The target is the RNA polymerase sigma factor 54 core-binding domain-containing protein of Rhizobacter sp. Root404: MHAHLRAQAERLPLPEAERTLVGTIIDALDDDGYFRQDLADVAARAGLDLERDYFELNTALRLVQSLQPAGVGARTLAESALLQMRRRVRGAAARRASPGSTRDPR

The starting binder is an antibody Fv, numbered sequentially along each chain: VH: EVQLVESGGGLVQPGGSLRLSCAASGFSFSDYIEHWVRQAPGKGLEWVARIMSSSKGIRYADSVKGRFTISADTSKNTAYLQMNSLRAEDTAVYYCSRENVGVDDALEVWGQGTLVTVSS VL: DIQMTQSPSSLSASVGDRVTITCRASQDIFFFLAWYQQKPGKAPKLLIYSAEENYSGVPSRFSGSRSGTDFTLTISSLQPEDFATYYCQQDFRIPMTFGQGTKVEIK

Computed backbone of the complex, before any changes:
């Protein structure tokens, strides 16, 4: 899981500082790919402060949640289901937006 | 139902000060991040500042750093923007807006705005 | 700072028309893009977040899409209440920045 996610993160066109934050979030995931640690504790280990650096940390978490597999980086089972559903809706919206096609798979 | 109401705008001379308020109803302050966004007459939108929880959670646009101070009073469910050393280019409608902590960063709820005019 | 360039600055359209507004980011912002609608004398209203997700209560005639650093807001069949100014906004980096706006007018 973690190695696969790190490989994806390396391909993102990110500045080094943001890539390091994404890596920090990936390293904090459990073996099932959930983000169960307290974000404040993860921030502190990285020399950051959650309130001061919330935007950057939340952005890094949202980037991890955009990686494969769908639902990775979720904080709860409910969030994982929402992330998986959003991935399916985005695919359906793209098909609906295609020229010459108006099919709605949902 | 959630609402944000800005107040405290008015006419002020350059170098002067104003304090804007953003009173919230229908939700708890601790679940949200408070933002200020401004719009100069006939112009686009410009992000100004945000506050999350405490003073550590405060961020400013470079154009207002050192002159503006954002704060909050959770007992009144109200955020404030203290604007000092005002300049003509600070003339705008000031909106407060809120986003949910731990979700996306989109500005979901907006007040109707309060006009600040900085003119001699 | 990340520059957001909207196109066109204004357009005229008739009820029922398909309208397309584009927004280009000066650097990669991934999916961190929102669209807002603003009517004269009113506050902005969130339409689309995360580039492609309709906010709660936003009609399905509004849709967002992304191709690299190019983002598109589409109104599939323009309604009378859709005449407004539209703004894109990146939320990838502070400071959050907006496009200059696209005014949609009655033809």
């Amino acid at each position: 899981m973690h190695a696969h996610l790190r490989a994806q993160a390396e391909r993102l066109p990110l500045p080094e500082a943001e890539r390091t934050l994404v890596g920090t979030i990936i390293d904090a995931l459990d073996d099932d790919g959930y983000f169960r640690q307290d974000l404040a504790d993860v921030a502190a280990r990285a020399g950051l402060d959650l309130e001061r650096d919330y935007f950057e940390l939340n952005t890094a978490l949202r980037l991890v949640q955009s990686l494969q597999p769908a639902g990775v980086g979720a904080r709860t089972l409910a969030e994982s289901a929402l992330l998986q559903m959003r991935r399916r809706v985005r695919g359906a919206a793209a098909r609906r937006a295609s020229p010459g096609s108006t099919r709605d798979p949902r | 139902e959630v609402q944000l109401v800005e107040s405290g705008g008015g006419l002020v001379q350059p170098g002067g000060s104003l304090r804007l308020s953003c009173a919230a109803s229908g939700f708890s302050f601790s679940d949200y991040i408070e933002h200020w966004v401004r719009q100069a007459p006939g112009k686009g939108l410009e992000w100004v500042a945000r506050i999350m929880s405490s003073s550590k959670g405060i961020r400013y646009a470079d154009s207002v750093k050192g002159r503006f101070t954002i704060s909050a009073d959770t007992s009144k469910n109200t955020a404030y923007l203290q604007m000092n050393s005002l300049r003509a280019e600070d003339t705008a409608v000031y909106y407060c807006s809120r986003e949910n902590v731990g979700v996306d960063d989109a500005l979901e709820v907006w007040g109707q705005g309060t006009l600040v005019t900085v003119s001699s | 700072d990340i520059q957001m360039t909207q196109s066109p600055s204004s357009l005229s359209a008739s009820v029922g028309d398909r309208v397309t507004i584009t927004c280009r980011a000066s650097q990669d912002i991934f999916f961190f893009l929102a669209w807002y609608q603003q009517k004269p004398g009113k506050a902005p209203k969130l339409l689309i977040y995360s580039a492609e997700e309709n906010y709660s209560g936003v009609p399905s005639r509004f849709s967002g899409s992304r191709s690299g650093t190019d983002f598109t807001l589409t109104i599939s069949s323009l309604q009378p209440e859709d005449f407004a100014t539209y703004y894109c906004q990146q939320d990838f980096r502070i400071p959050m920045t907006f496009g200059q706006g696209t005014k949609v007018e009655i033809k």

The site centers on a helical stretch of the target bearing Tyr54, Phe55, Asn58, Thr59, Arg62 and Leu63. Around it lie a loop from Leu12 to Pro15 and charged residues including Asp49, Glu51, Glu56 and Arg86. All complexes here are computer models, and all binding outcomes are predictions rather than measurements. Each candidate is compared with the parent sequence, the best design up to that point.

## Heavy-chain Lys56 to Pro

Lys56, in CDR-H2, forms a salt bridge with the target's Asp49. Should a proline here go into affinity maturation?

No; it is predicted to undermine binding. Proline only grazes the target's Glu51, and new packing elsewhere does not compensate. Losing the charge pair is the likely cost, and proline may also constrain the loop.

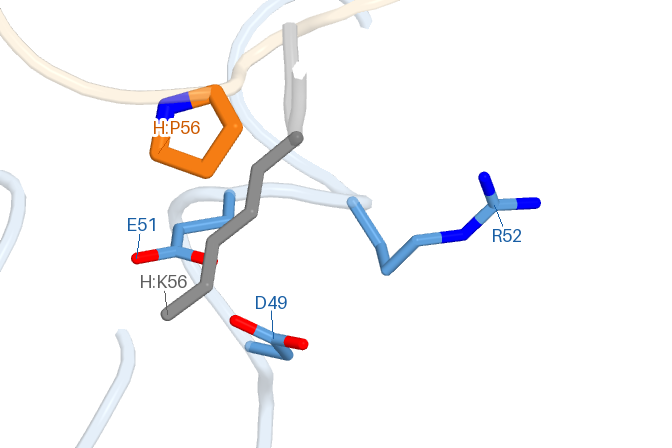
Heavy-chain Lys56 (gray) to Pro (orange), with the target's Asp49, Glu51 and Arg52 (blue). Here and below, any dashes link polar atoms that lie close in one sampled model; the description keeps to bonds found in a majority of the models.

## Heavy-chain Ser54 to Tyr

Ser54, also in CDR-H2, hydrogen-bonds to the target's Glu51. Would tyrosine make the binder better?

Probably not; predicted binding looks unchanged. The ring finds no lasting contact, but heavy-chain Gly57 gains a backbone hydrogen bond to Glu51, which may offset the loss.

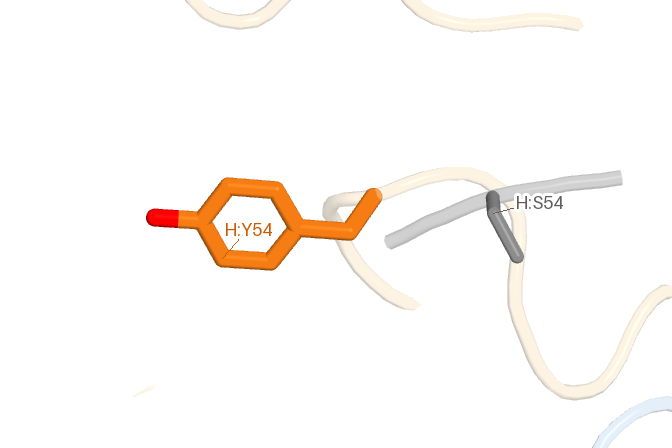
Heavy-chain Ser54 to Tyr, with the old binder overlaid on the new pose and no target residue near enough to draw.

## Light-chain Ile94 to Leu

Ile94, in CDR-L3, rests against the target's Phe55. Is leucine expected to enhance or reduce affinity?

It is expected to enhance it, and this candidate becomes the parent sequence. Leucine still meets Phe55, now joined by heavy-chain Arg50. Heavy-chain Asp104 gains a salt bridge to the target's Arg86, while heavy-chain Ser54 loses its hydrogen bond. Moving the side chain's branch outward may give a better fit against the ring.

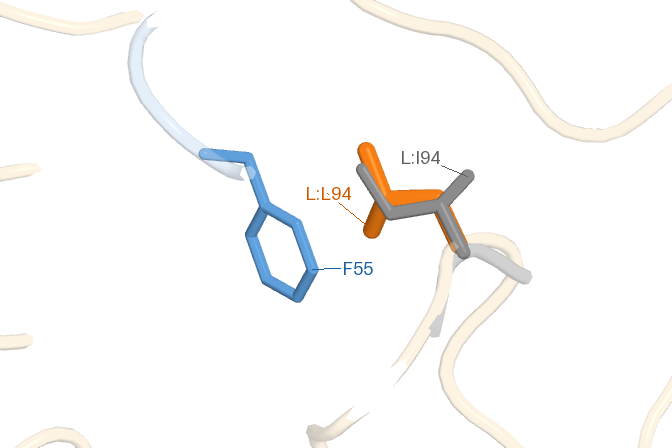
Light-chain Ile94 to Leu, beside the target's Phe55.

## Light-chain Leu94 to Phe

Leu94 now lies against the target's Phe55. Is binding preserved with phenylalanine in its place?

No, modeled binding is reduced, so leucine stays. The new ring also touches Phe55, but heavy-chain Arg50 no longer does, and contacts gained elsewhere fail to make up the difference. Since all three residues tried here are hydrophobic, size and shape probably decide the preference.

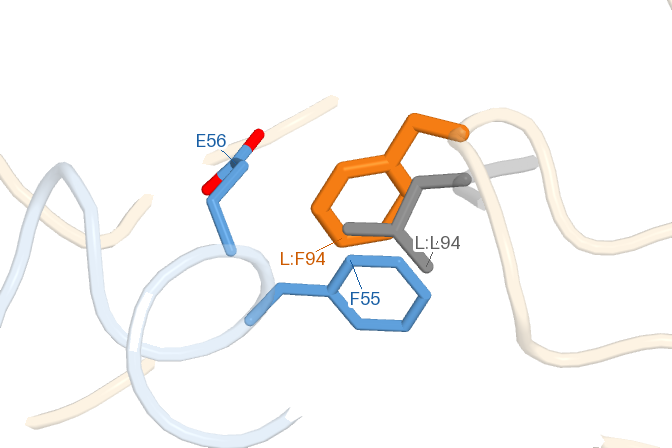
Light-chain Leu94 to Phe, with the target's Phe55 and Glu56.

## Light-chain Phe32 to Leu

Phe32, in CDR-L1, covers the target's Thr59, Arg62 and Leu63. Does substituting leucine impair binding?

No; predicted binding is left intact, though without a gain to carry forward. Leucine reaches only Arg62, and light-chain Phe30 slips off the target's Leu12. The contacts do not explain why these losses cost so little.

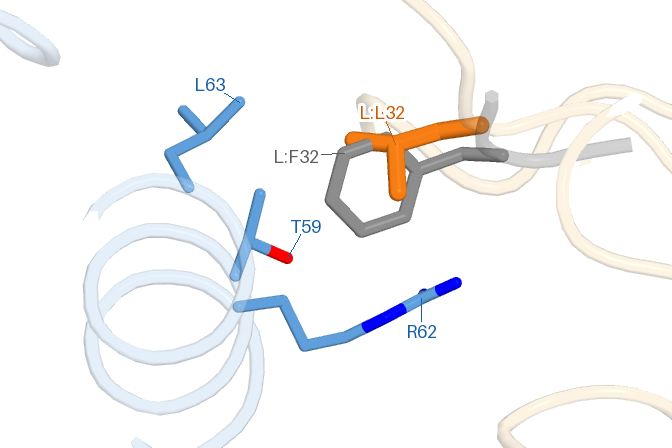
Light-chain Phe32 to Leu, with the target's Thr59, Arg62 and Leu63.

## Heavy-chain Gly102 to Asn

In the parent sequence, Gly102 of CDR-H3 just brushes the target's Tyr54, Asn58, Arg62 and Arg75. Is the asparagine candidate a tighter or a looser binder?

Neither; its computed affinity roughly matches the parent's, and glycine stays. Asparagine makes only a faint contact with Arg75, so there seems to be room for its amide but no firm partner.

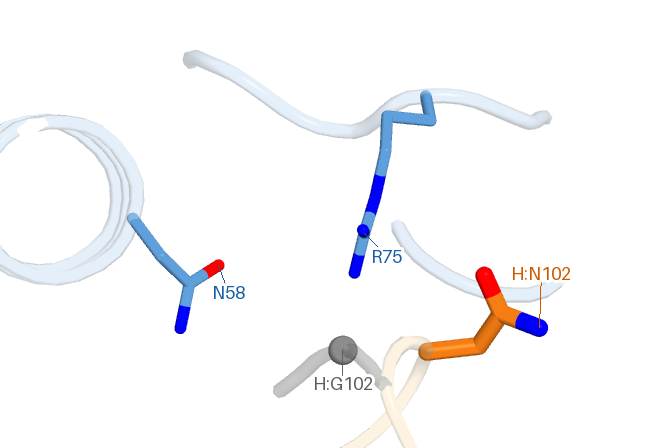
Heavy-chain Gly102 to Asn, with the target's Asn58 and Arg75.

## Heavy-chain Asp105 to Gln

Asp105, in CDR-H3, hydrogen-bonds to the target's Asn58 and lies against Arg62 in a salt bridge. Should glutamine go into affinity maturation?

Yes; it is predicted to boost binding, and it joins Leu94 in the parent sequence. Glutamine gives up the salt bridge but hydrogen-bonds to both Asn58 and Thr59 and leans on the target's Phe55. Light-chain Met96 also settles against Phe55, while a few other contacts, including the heavy-chain Asp104 salt bridge, disappear. A longer, neutral side chain that both donates and accepts hydrogen bonds seems to suit this partly hydrophobic spot.

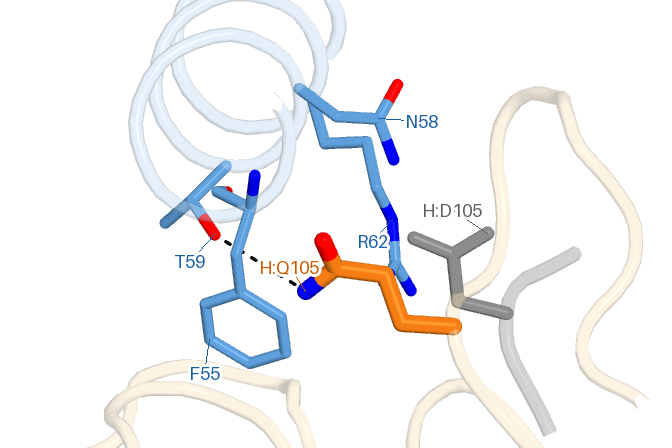
Heavy-chain Asp105 to Gln, with the target's Phe55, Asn58, Thr59 and Arg62.

## Heavy-chain Met52 to Ile

Met52, in CDR-H2, sits against the target's Tyr54. Would isoleucine make the binder better?

Probably not; predicted binding looks worse. Isoleucine still touches Tyr54 and the light chain even gains some packing, so the contacts offer no clear explanation. Flexible methionine may follow the ring more closely than a short, branched side chain can.

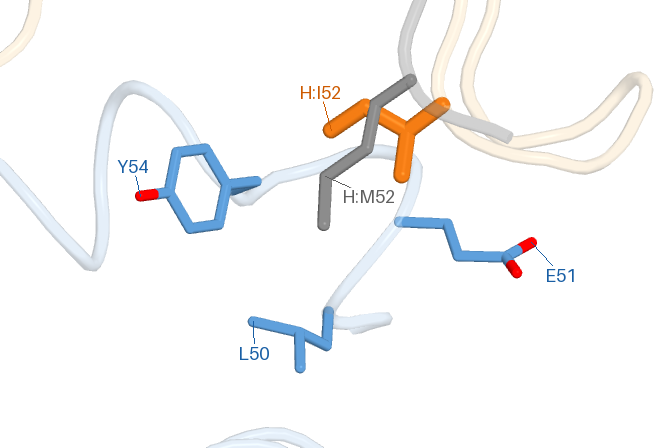
Heavy-chain Met52 to Ile, with the target's Leu50, Glu51 and Tyr54.

## Heavy-chain Lys56 to Ser

Lys56 pairs with the target's Asp49 and now also shares a backbone hydrogen bond with its Arg52. Is serine expected to enhance or reduce affinity?

It is expected to reduce it. Serine trades both interactions for a hydrogen bond to the target's Glu51. Proline and serine each remove the long, positive side chain, which points to the Asp49 salt bridge as the shared loss.

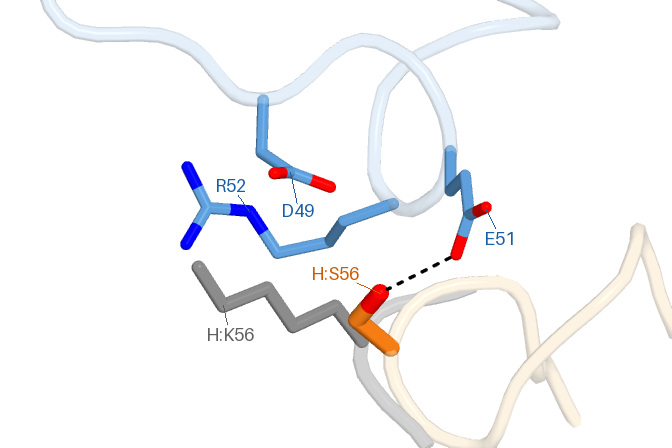
Heavy-chain Lys56 to Ser, with the target's Asp49, Glu51 and Arg52.

## Light-chain Met96 to Leu

Met96, in CDR-L3, presses on the target's Phe55. Is binding preserved in the leucine candidate?

Yes, it is essentially preserved in the model, and the parent sequence stands. Leucine makes the same contact, suggesting that either medium-sized hydrophobic side chain serves.

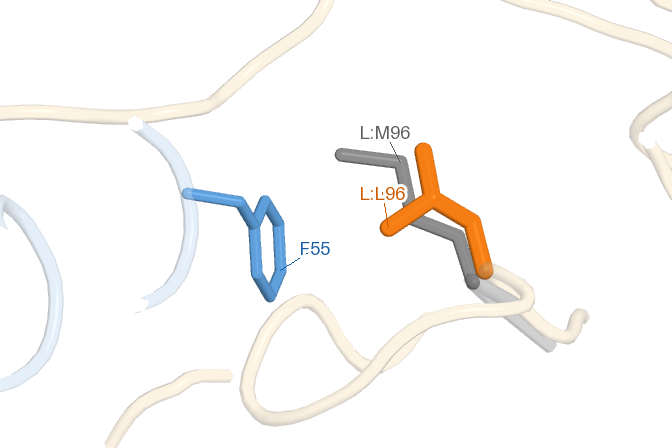
Light-chain Met96 to Leu, beside the target's Phe55.

## Heavy-chain Ile33 to Glu

Ile33, in CDR-H1, packs against the target's Tyr54. Does glutamate impair binding?

Yes, predicted binding is impaired. Glutamate still reaches Tyr54, but heavy-chain Val101 and Gly102 lose their hold on that residue, and heavy-chain Gln105 stops packing against the target's Phe55. Despite new contacts elsewhere, a charge in this hydrophobic cluster appears to unsettle CDR-H3.

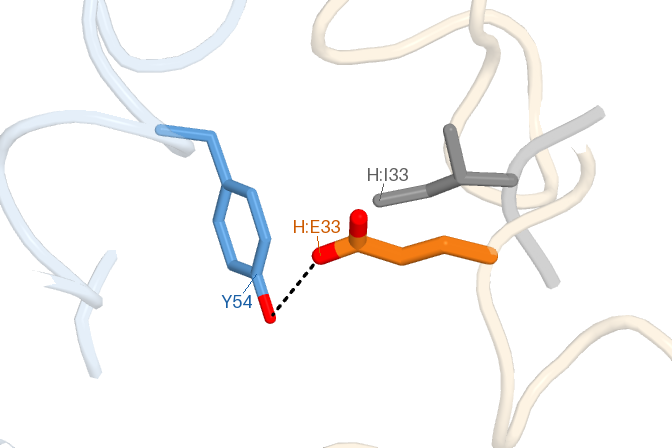
Heavy-chain Ile33 to Glu, beside the target's Tyr54.

## Heavy-chain Val103 to Arg

Val103, in CDR-H3, hydrogen-bonds through its backbone to the target's Asn58. Is the arginine candidate tighter or looser than the parent sequence?

Neither; predicted affinity is about the same, and valine stays. The hydrogen bond survives, although light-chain Tyr49 loses its packing against the target's Arg86. A contact made by the backbone probably explains why so different a side chain is tolerated.

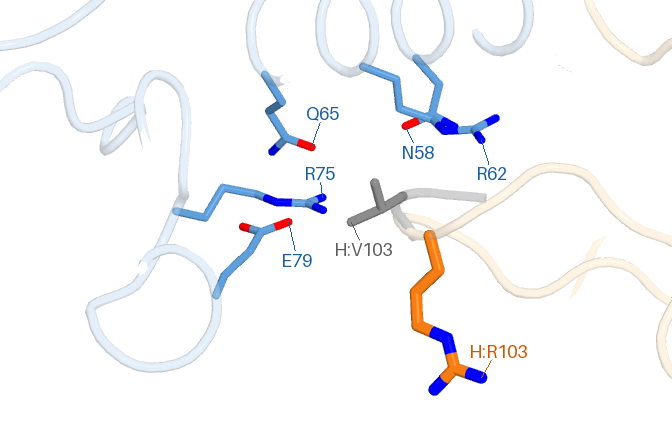
Heavy-chain Val103 to Arg, with the target's Asn58, Arg62, Gln65, Arg75 and Glu79.

## Light-chain Asp28 to Glu

Asp28, in CDR-L1, only skims the target's Pro13. Should glutamate go into affinity maturation?

It is optional; predicted binding seems unaffected, and the substitution is not kept. The longer side chain does reach Pro13, but an acid against a proline at the edge of the site probably adds little.

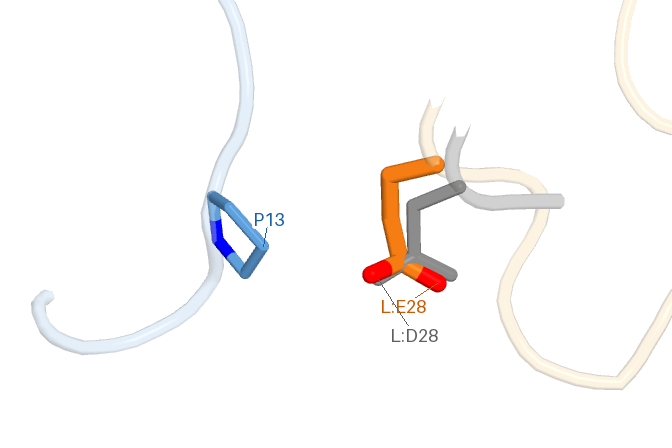
Light-chain Asp28 to Glu, beside the target's Pro13.

## Heavy-chain Arg59 to His

Arg59, in CDR-H2, forms a salt bridge with the target's Glu56 and a hydrogen bond to the backbone of its Arg52. Would histidine make the binder better?

Probably not; it looks worse in the prediction. Histidine loses both interactions and scarcely reaches Arg52. Shorter and mostly uncharged, it is likely a poor partner for Glu56.

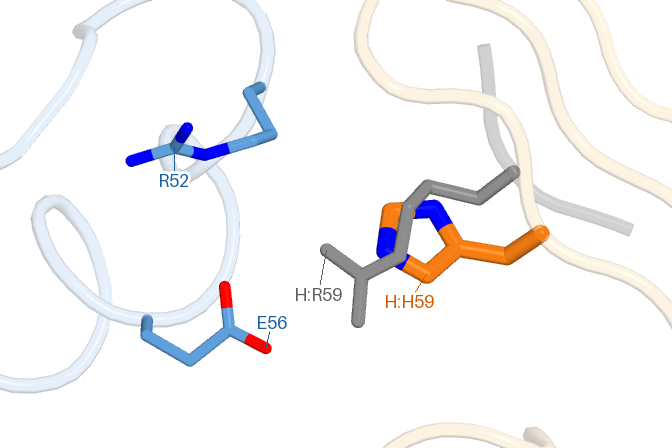
Heavy-chain Arg59 to His, with the target's Arg52 and Glu56.

## Light-chain Phe30 to Ser

Phe30, in CDR-L1, nestles among the target's Leu12, Pro13, Leu14 and Leu63. Is serine expected to enhance or reduce affinity?

It is expected to reduce it sharply. Serine keeps only a glancing contact with Leu63. Light-chain Phe92 picks up the target's Leu14, while light-chain Tyr49 stops packing against its Arg86. A small polar side chain presumably leaves much of this hydrophobic patch uncovered.

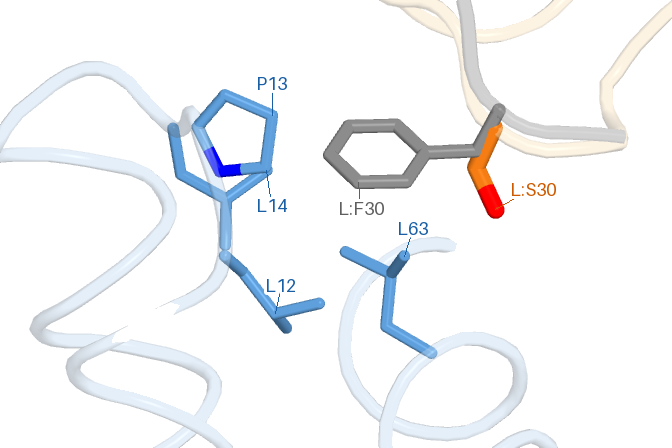
Light-chain Phe30 to Ser, with the target's Leu12, Pro13, Leu14 and Leu63.

## The resulting design

The best design carries light-chain Ile94 to Leu and heavy-chain Asp105 to Gln, and is predicted to bind far better than the starting antibody, with a confidently modeled interface: VH: EVQLVESGGGLVQPGGSLRLSCAASGFSFSDYIEHWVRQAPGKGLEWVARIMSSSKGIRYADSVKGRFTISADTSKNTAYLQMNSLRAEDTAVYYCSRENVGVDQALEVWGQGTLVTVSS VL: DIQMTQSPSSLSASVGDRVTITCRASQDIFFFLAWYQQKPGKAPKLLIYSAEENYSGVPSRFSGSRSGTDFTLTISSLQPEDFATYYCQQDFRLPMTFGQGTKVEIK

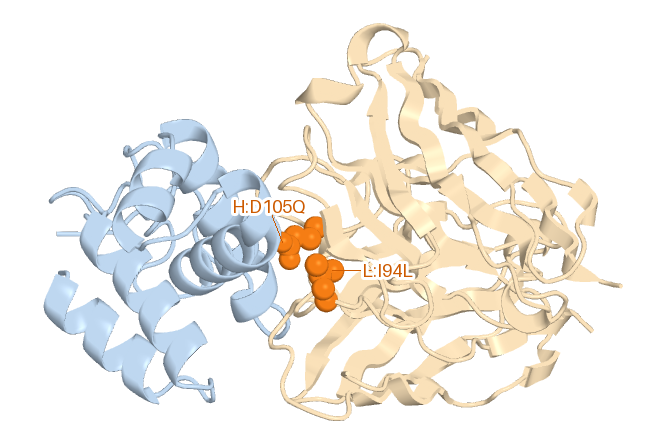
The final complex, with the target pale blue, the binder pale orange and the changed side chains as orange spheres.

What does this target want from a binder? The predictions favor hydrophobic cover in three places: light-chain Phe30 on the target's patch around Leu14 and Leu63, heavy-chain Ile33 and Met52 on its Tyr54, and light-chain Leu94, with Met or Leu at 96, on its Phe55. Beside Phe55, they favor a neutral glutamine at heavy-chain 105, hydrogen-bonded to the target's Asn58 and Thr59. They also favor long, positive side chains at heavy-chain 56 and 59, facing the target's Asp49 and Glu56.

Heavy-chain 54, 102 and 103 and light-chain 28 and 32 each tolerate the one substitution tried. The predictions argue against removing either of those positive charges, placing an acid at heavy-chain 33 or isoleucine at heavy-chain 52, enlarging light-chain 94 to phenylalanine and, above all, replacing light-chain Phe30 with a small polar residue.